# Fitting a nanobody to a putative zinc ribbon protein

How does a binder grip a surface made mostly of nonpolar side chains and exposed backbone? It has to cover the greasy parts closely without crowding them or stranding polar groups away from water. That is the problem posed by this site on a bacterial putative zinc ribbon domain-containing protein, where a helical stretch lies beside a loop.

Target sequence: MLLFAVLSIVAMEYNSCQSCGIPFDRAAGKGTNADGTANNMYCSYCFTNGAFVQPDWTAEDMRQYANKKLQQKGIPSFLADMLTSGIPKLERWNPKSQD

Starting nanobody: QVQLQESGGGLVQAGGSLRLSCAASGNLRNLVGTGWYRQAPGKERELVASISTGGITEYADSVKGRFTISRDNAKNTVYLQMNSLKPEDTAVYYCAAHFVPSNVEYYTIAHFRTYWGQGTQVTVSS

In silico complex, binder last:
């Protein structure tokens, strides 16, 4: 019980991809680790087989891509701008999360 | 908890005009904007025009110069004035209201919510 509880505390629960911001319950599923297990931090659009699909992108590259995708789905530009403004704060792009 | 009532659709000759109304009721806290969408038979729903609560407007290229979106905050109503109507404007028009919470450090797609009206038919005869 105590060892299992400690292992459970280390596991992080994210509601959305920490690379692109897309909610896990909407469009993308979770990405895959190198061993084929689900990745709890990143979605399948961003992370597969243990690696980022876009390894050389900056947060701004991702923000522009996600913004374009939202507008292609009919989201007004002002709302797409608002909804993607948080991408640089996500764990993939925040330097402190790498420590 | 949010209801949208569209009105003002109908049958009109090419070159004519219609004004659509979208009256919003219920809990409008965190409303950030309203849009008009349309869907013709066999086609995907497309954004026609939108207006933010800050007054920022946007139009599809196919309607620029012909359609005008406006808002009456006292009535919680958004209007779409449609002039110089063409047969290709024939569609069901839907009002959509967009909500995002105001007390977050930063916004993500997970915060986004949209409520839809039932639609109003616009038919433009040639």
């Amino acid at each position: 019980m105590l060892l299992f509880a400690v292992l459970s505390i280390v596991a992080m629960e994210y509601n959305s991809c920490q690379s692109c911001g897309i909610p896990f319950d909407r469009a993308a599923g979770k990405g895959t680790n190198a061993d084929g297990t689900a990745n709890n931090m990143y979605c399948s659009y961003c992370f597969t087989n243990g690696a980022f699909v876009q390894p050389d992108w900056t947060a701004e590259d991702m923000r522009q891509y996600a913004n374009k995708k939202l507008q292609q789905k009919g989201i007004p530009s002002f709302l797409a701008d608002m909804l993607t403004s948080g991408i640089p704060k996500l764990e993939r792009w925040n330097p402190k999360s790498q420590d | 908890q949010v209801q949208l009532q569209e009105s003002g659709g109908g049958l009109v000759q090419a070159g004519g005009s219609l004004r659509l109304s979208c009256a919003a009721s219920g809990n409008l806290r965190n409303l950030v904007g309203t849009g008009w969408y349309r869907q013709a038979p066999g086609k995907e729903r497309e954004l026609v025009a939108s207006i933010s609560t800050g007054g920022i407007t946007e139009y599809a290229d196919s309607v620029k110069g012909r359609f005008t979106i406006s808002r009456d905050n006292a009535k919680n109503t958004v209007y779409l004035q449609m002039n110089s109507l063409k047969p290709e404007d024939t569609a069901v028009y839907y009002c959509a209201a967009h909500f995002v919470p105001s007390n977050v450090e930063y916004y993500t797609i997970a915060h986004f919510r949209t409520y839809w009206g039932q639609g109003t038919q616009v038919t433009v005869s040639s």

All structures and binding outcomes here come from computation, and none has been measured. Residues are numbered sequentially along each chain, not by an antibody scheme. Mutations are always in the binder, and each mutant is made from and compared with the baseline, the best design so far.

## The surface around target P76, F78 and L79

Binder G33, in CDR1, only grazes target F78. Does G33L weaken binding?

Prediction: Yes, it does. The leucine reaches target P76, F78 and L79, but binder H98 loses its contact with P76. A side chain here may crowd a neighbour out of place, so the glycine stays.

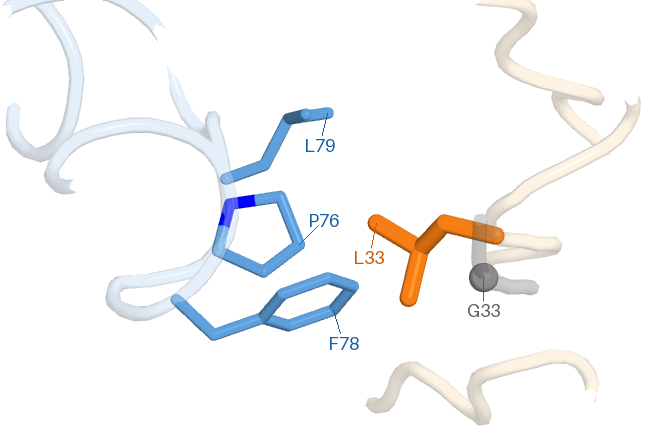
G33L beside target P76, F78 and L79, with the old side chain in gray, the new one in orange and target residues in blue. Dashes in these pictures mark polar contacts in a single prediction; the text goes by what most predictions agree on, which may be fewer bonds.

Binder H98, in CDR3, rests against target P76 and L79. Would the nanobody bind better or worse after H98F?

Prediction: Better, and H98F joins the baseline. Phenylalanine touches the same residues, while binder A110 slips off target P23. The contacts alone do not explain the gain, though a less polar ring may suit these partners better than histidine does.

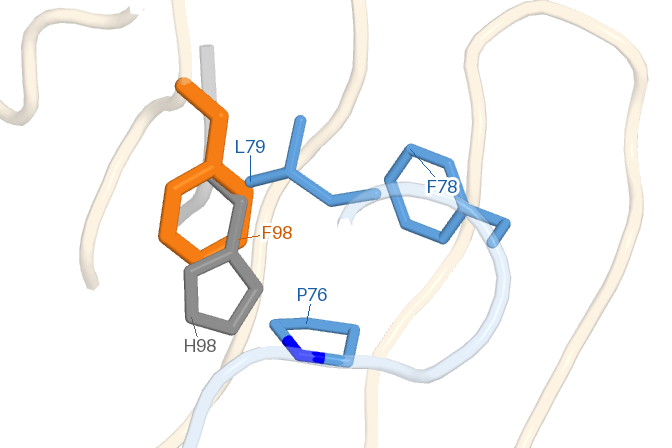
H98F with target P76, F78 and L79.

## CDR3 and the residues around it

Binder E58 hydrogen-bonds to target S77, Y106 lies on target G86 and K89, I109 meets target G21, P23, R26 and L70, and A110 skims the target loop around P23. Should E58D with Y106A, I109F and A110N be considered a gain-of-binding variant?

Prediction: No, binding is neutral, and the baseline stands. F109 adds target I22 in place of G21, and N110 hydrogen-bonds to target D25. However, D58 loses the bond to the S77 backbone, A106 gives up most of its packing, and binder Y107 loses its backbone bond to G86. Gains and losses may cancel.

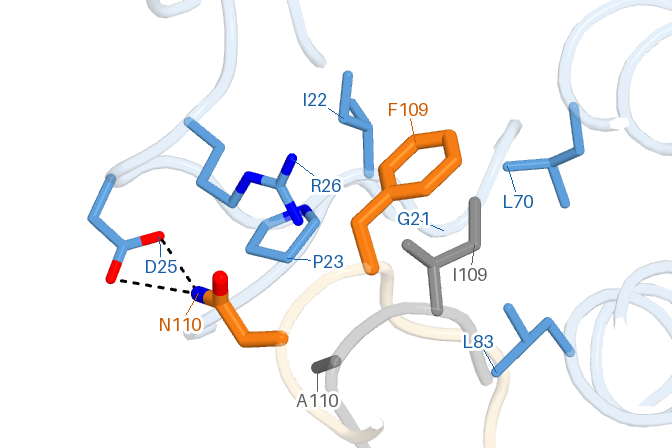
I109F and A110N near target I22, P23, D25, R26 and L70.

Binder Y107 leans on target M82 and shares a backbone hydrogen bond with target G86. How does Y107P alter the interaction?

Prediction: It leaves the interaction essentially unaltered and is not kept. Proline still meets M82, though the G86 bond disappears. The large tyrosine ring seems dispensable.

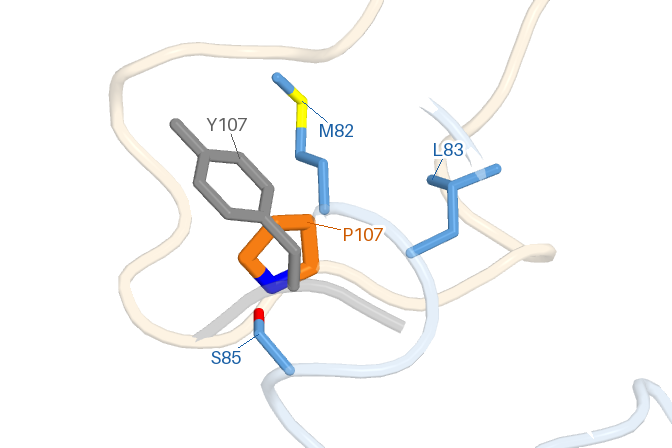
Y107P beside target M82, L83 and S85.

Binder L31, in CDR1, has no lasting contact with the target. Should I expect L31I to leave binding intact, or change it?

Prediction: Leave it intact. Isoleucine makes no steady contact either, as might be expected of a similar side chain away from the interface. The baseline is unchanged.

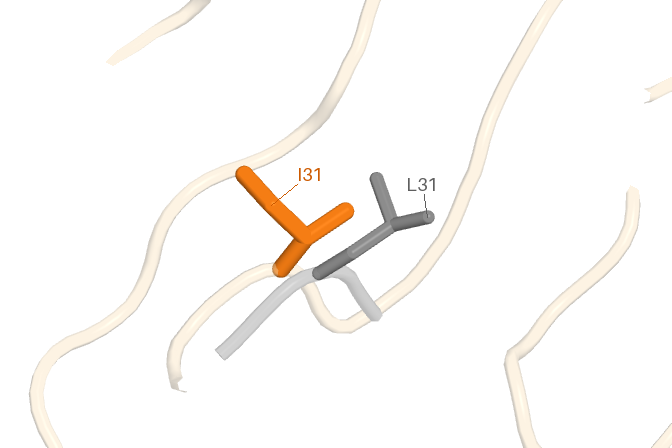
L31I, with no target residue close enough to draw.

Binder R29 and L31 sit clear of the target, Y107 meets target M82 and G86, and F112 lies against target I75, L79 and L83. Does combining R29S, L31I, Y107P and F112Y weaken binding?

Prediction: No, it strengthens it, and all four mutations enter the baseline. Y112 keeps the same partners, and this time P107 retains the G86 bond. Nearby contacts shift, with binder F98 reaching target F78 and binder E58 reaching target P76. L31I and Y107P are each neutral alone, which points to R29S, F112Y or the combination without settling which.

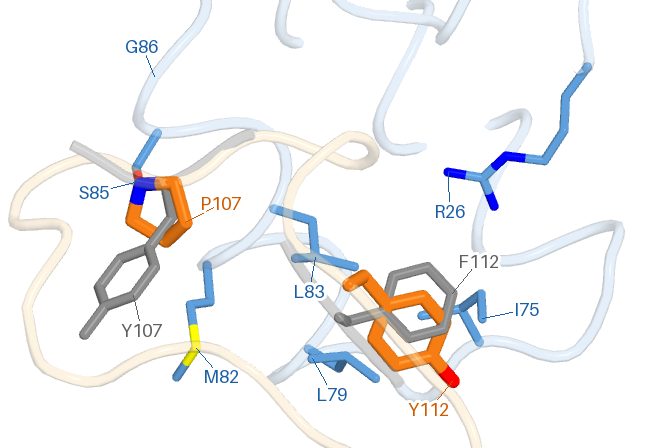
F112Y and Y107P with target I75, L79, M82, L83 and G86.

Binder T114, near the end of CDR3, makes no steady target contact. Would the nanobody bind better or worse after T114D?

Prediction: Better, so T114D is carried forward. The aspartate also stays clear of the target, and contacts offer no explanation. An effect on loop shape or overall charge is possible.

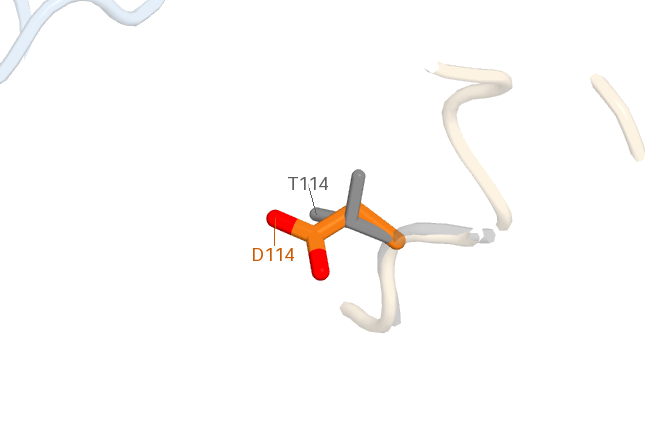
T114D, with no target residue near enough to show.

Binder Y112 covers target I75, L79 and L83. Should Y112K be considered a gain-of-binding variant?

Prediction: No, it loses binding and is set aside. Lysine reaches the same residues, but binder Y37 no longer presses against target G74. Holding a positive charge beside this hydrophobic patch is probably costly.

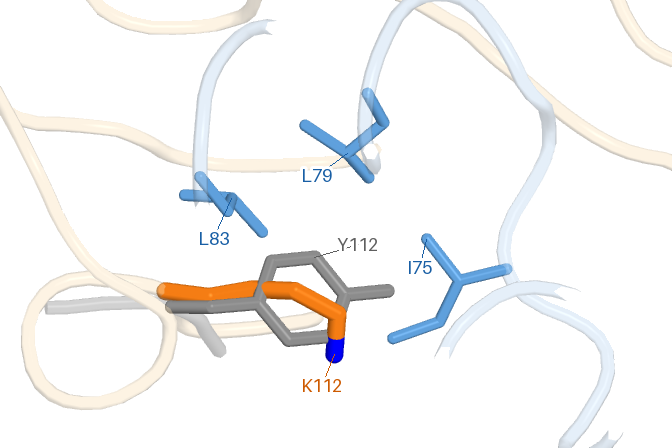
Y112K against target I75, L79 and L83.

Binder T108 touches target G86. How does T108I alter the interaction?

Prediction: It makes little difference, and threonine stays. Isoleucine extends to target G21 and L90, and binder A110 gains a backbone hydrogen bond with G21. Why these additions bring no predicted benefit is unclear.

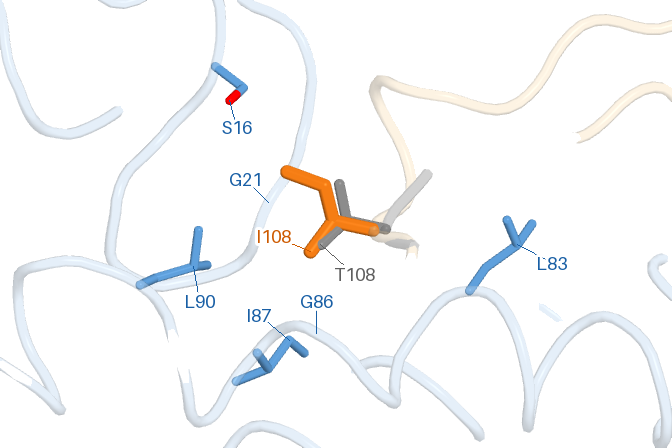
T108I near target G21, G86 and L90.

## Across the CDR loops

Binder E58 touches target P76 and hydrogen-bonds to both the side chain and backbone of target S77. In CDR3, Y106 meets target S85 and K89, T108 meets target G86, and A110 meets target P23. Should I expect E58R with Y106F, T108D and A110L to leave binding intact, or change it?

Prediction: Change it, much for the worse, so none is kept. R58 bonds to target Q71 and S77 but loses the S77 backbone, and D108 leaves G86. The backbone bonds from binder P107 to target G86 and from binder I109 to target L83 both vanish. CDR3 may be unseated, though no single mutation can be blamed.

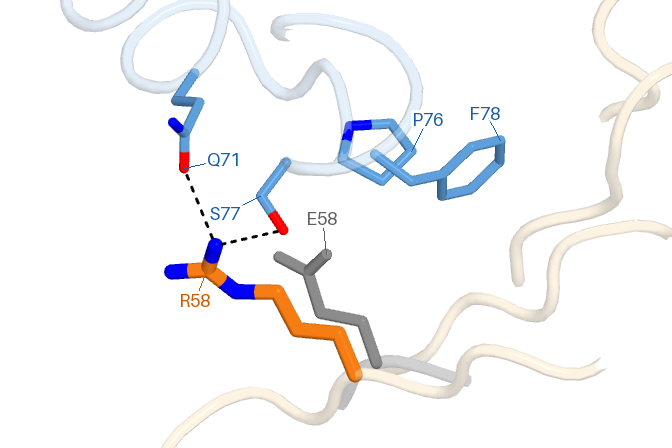
E58R with target Q71, P76, S77 and F78.

Binder G33 brushes target F78, Y106 meets target S85 and K89, A110 touches target P23, and Y112 covers target I75, L79 and L83. Does combining G33N, Y106I, A110V and Y112W weaken binding?

Prediction: Yes, severely, and the baseline stands. N33 moves against target P76, W112 misses L79, and the CDR3 backbone bonds to target G86 and L83 are again lost. Added bulk at binder positions 33, 110 or 112 could be pushing the loops out of place.

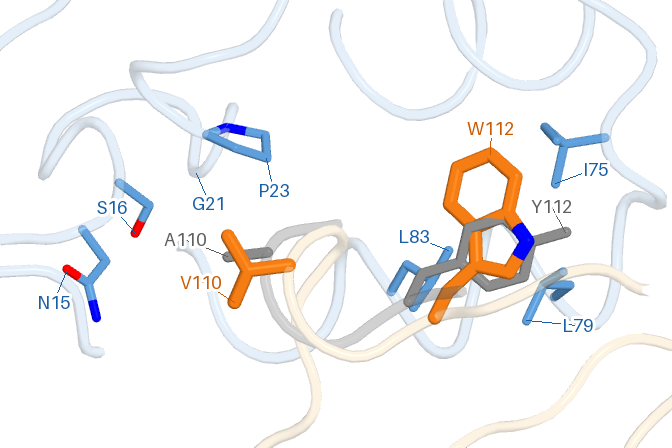
Y112W and A110V near target P23, I75, L79 and L83.

Binder E58 holds target P76 and S77, F98 spans target P76, F78 and L79, T108 touches target G86, and I109 packs against target I22 and L70. Would the nanobody bind better or worse after E58Q, F98D, T108I and I109V?

Prediction: Neither, it should be similar, and the set is not adopted. Q58 preserves the hydrogen bonding to S77, I108 adds target G21 and L90, and V109 keeps its backbone bonds to target R26 and L83. D98 retains only L79. Other changes may compensate for it, or the ring at 98 may be less essential than the H98F result suggests.

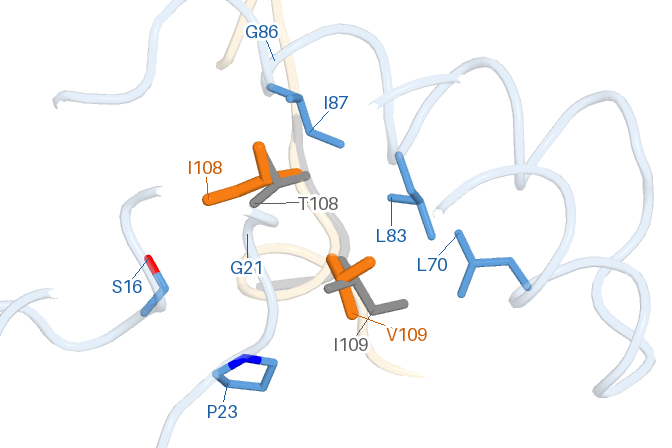
I109V and T108I near target G21, P23, L70, L83 and G86.

Binder V32 and V100 both touch target M82, S52 meets target F78, and I109 lies against target I22 and L70. Should V32W with S52M, V100M and I109V be considered a gain-of-binding variant?

Prediction: No, it loses a great deal of binding and is dropped. W32 and M100 still meet M82, and M52 adds target L79, but binder F98 loses F78 and binder P107 loses M82. V109 also appears in the preceding neutral mutant, so crowding by the enlarged side chains is the likelier cause.

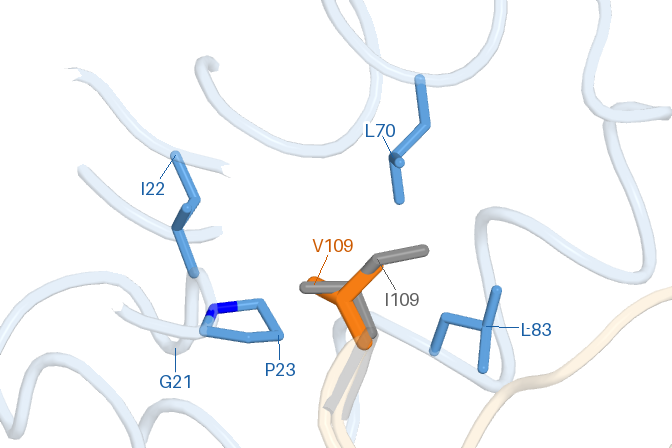
I109V beside target I22, P23, L70 and L83.

## The target's hydrophobic face, from I75 to L83

Binder Y112 rests on target I75, L79 and L83. How does Y112T alter the interaction?

Prediction: The interaction is diminished, and tyrosine stays. Threonine reaches only L83. Binder Y37, E58 and F98 also lose packing against target G74, P76 and F78, respectively, so the cost may come from a wider shift in the interface.

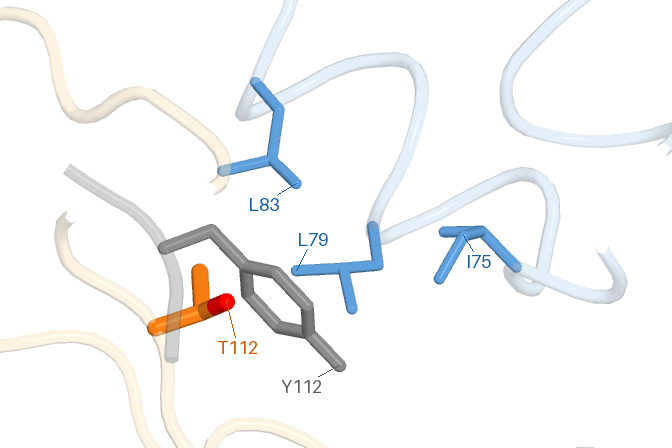
Y112T with target I75, L79 and L83.

Binder F98 spans target P76, F78 and L79. Should I expect F98Y to leave binding intact, or change it?

Prediction: Leave it intact. Tyrosine covers the same residues, and its hydroxyl seems to be accommodated without adding anything. The baseline keeps phenylalanine.

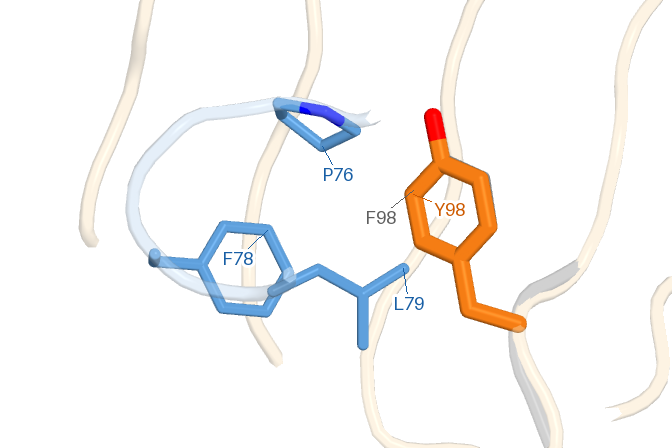
F98Y against target P76, F78 and L79.

Binder V100 sits against target M82. Does V100P weaken binding?

Prediction: Yes, sharply, so valine stays. Proline makes no steady contact with the target. It also restricts the backbone and removes an amide hydrogen, so it may distort CDR3 as well as giving up M82.

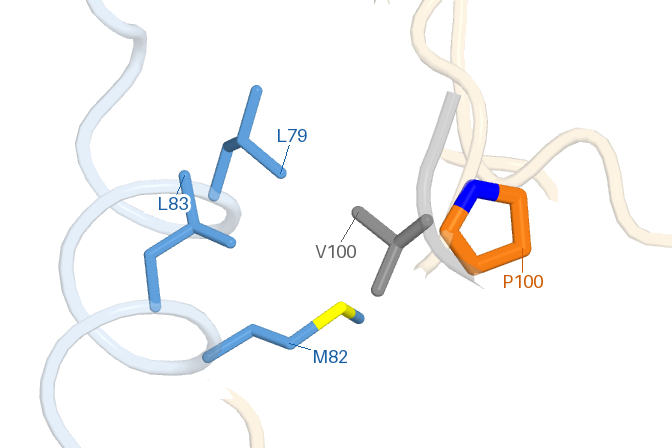
V100P near target L79, M82 and L83.

Binder I109 touches target I22 and L70, while its backbone bonds to target R26 and L83. Would the nanobody bind better or worse after I109F?

Prediction: Neither, it should be similar, and isoleucine remains. The ring trades I22 for target P23 and keeps L70 and the backbone bonds. This position seems to accept nonpolar side chains of different sizes.

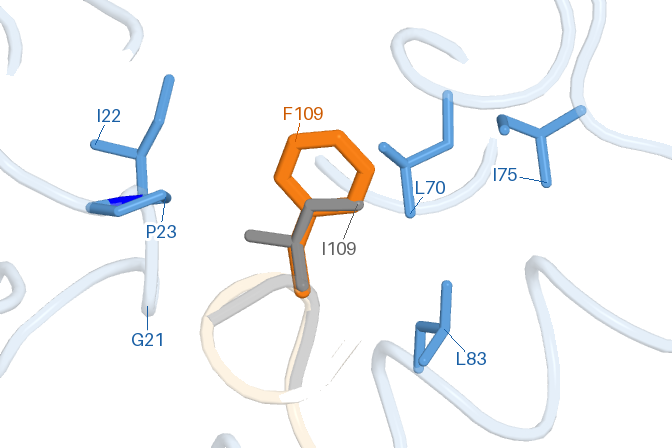
I109F among target I22, P23, L70 and L83.

Binder V32, in CDR1, touches target M82. Should V32M be considered a gain-of-binding variant?

Prediction: No, binding is neutral, and the mutation is not kept. Methionine maintains that contact, while binder V100 picks up target L83. A flexible nonpolar chain can probably adapt to the available space.

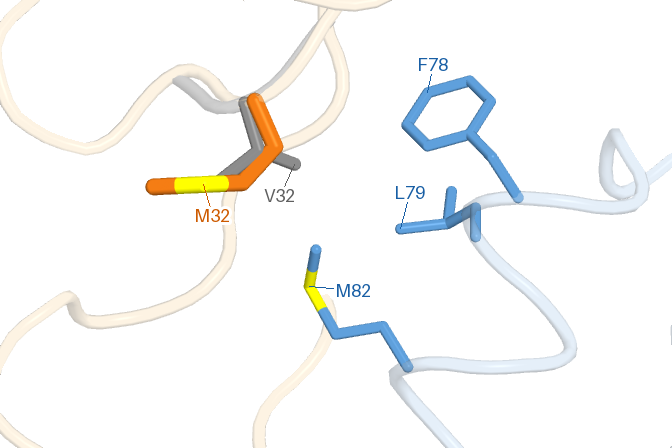
V32M with target F78, L79 and M82.

Binder Y112 lies across target I75, L79 and L83. How does Y112N alter the interaction?

Prediction: It leaves the interaction about the same, and the baseline stands. Like threonine, asparagine touches only L83, yet here the contacts elsewhere survive. Losing the ring therefore cannot by itself explain the Y112T result, and preserving the surrounding fit may matter more.

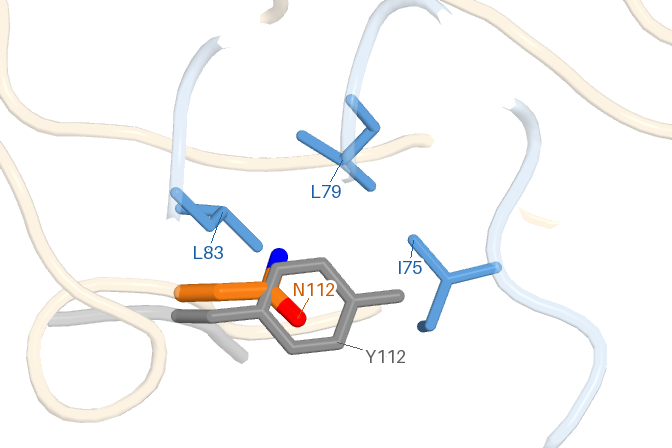
Y112N beside target I75, L79 and L83.

## What this target wants from a binder

The best design carries R29S, L31I, H98F, Y107P, F112Y and T114D. It is predicted to bind far better than the starting nanobody, with a confidently modelled interface.

Final nanobody: QVQLQESGGGLVQAGGSLRLSCAASGNLSNIVGTGWYRQAPGKERELVASISTGGITEYADSVKGRFTISRDNAKNTVYLQMNSLKPEDTAVYYCAAFFVPSNVEYPTIAHYRDYWGQGTQVTVSS

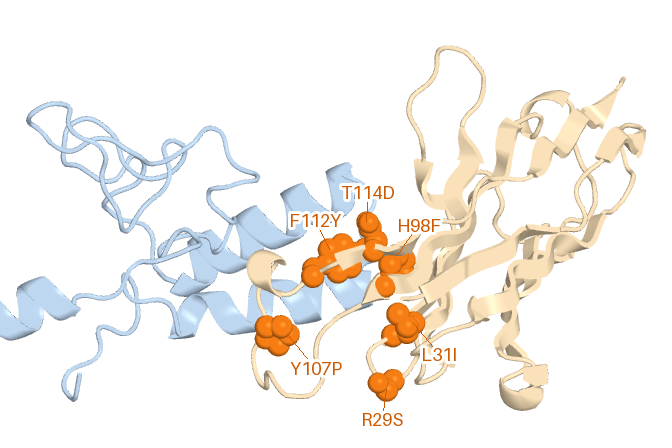
The final complex, with the target in pale blue, the binder in pale orange and side chains that differ from the start as orange spheres.

The predictions favor mostly nonpolar cover for the target's hydrophobic face. That means phenylalanine or tyrosine at binder 98 over target P76, F78 and L79, and valine at binder 100 and valine or methionine at binder 32 against target M82. Tyrosine at binder 112 covers target I75, L79 and L83, although asparagine is tolerated.

Around this core, the favored design keeps a hydrogen-bonding side chain at binder 58 for target S77, a nonpolar one at binder 109 for target L70, and CDR3 backbone bonds to target R26, L83 and G86. Binder Y37, L47, S50 and S52 line target G74, P76 and F78, though none is tested alone. Aspartate is favored at binder 114 despite making no steady contact.

The predictions argue against leucine in place of binder G33, proline at 100, lysine or threonine at 112, and enlarging several interface side chains at once. Extra contacts alone do not earn better predicted binding, especially when they displace existing ones.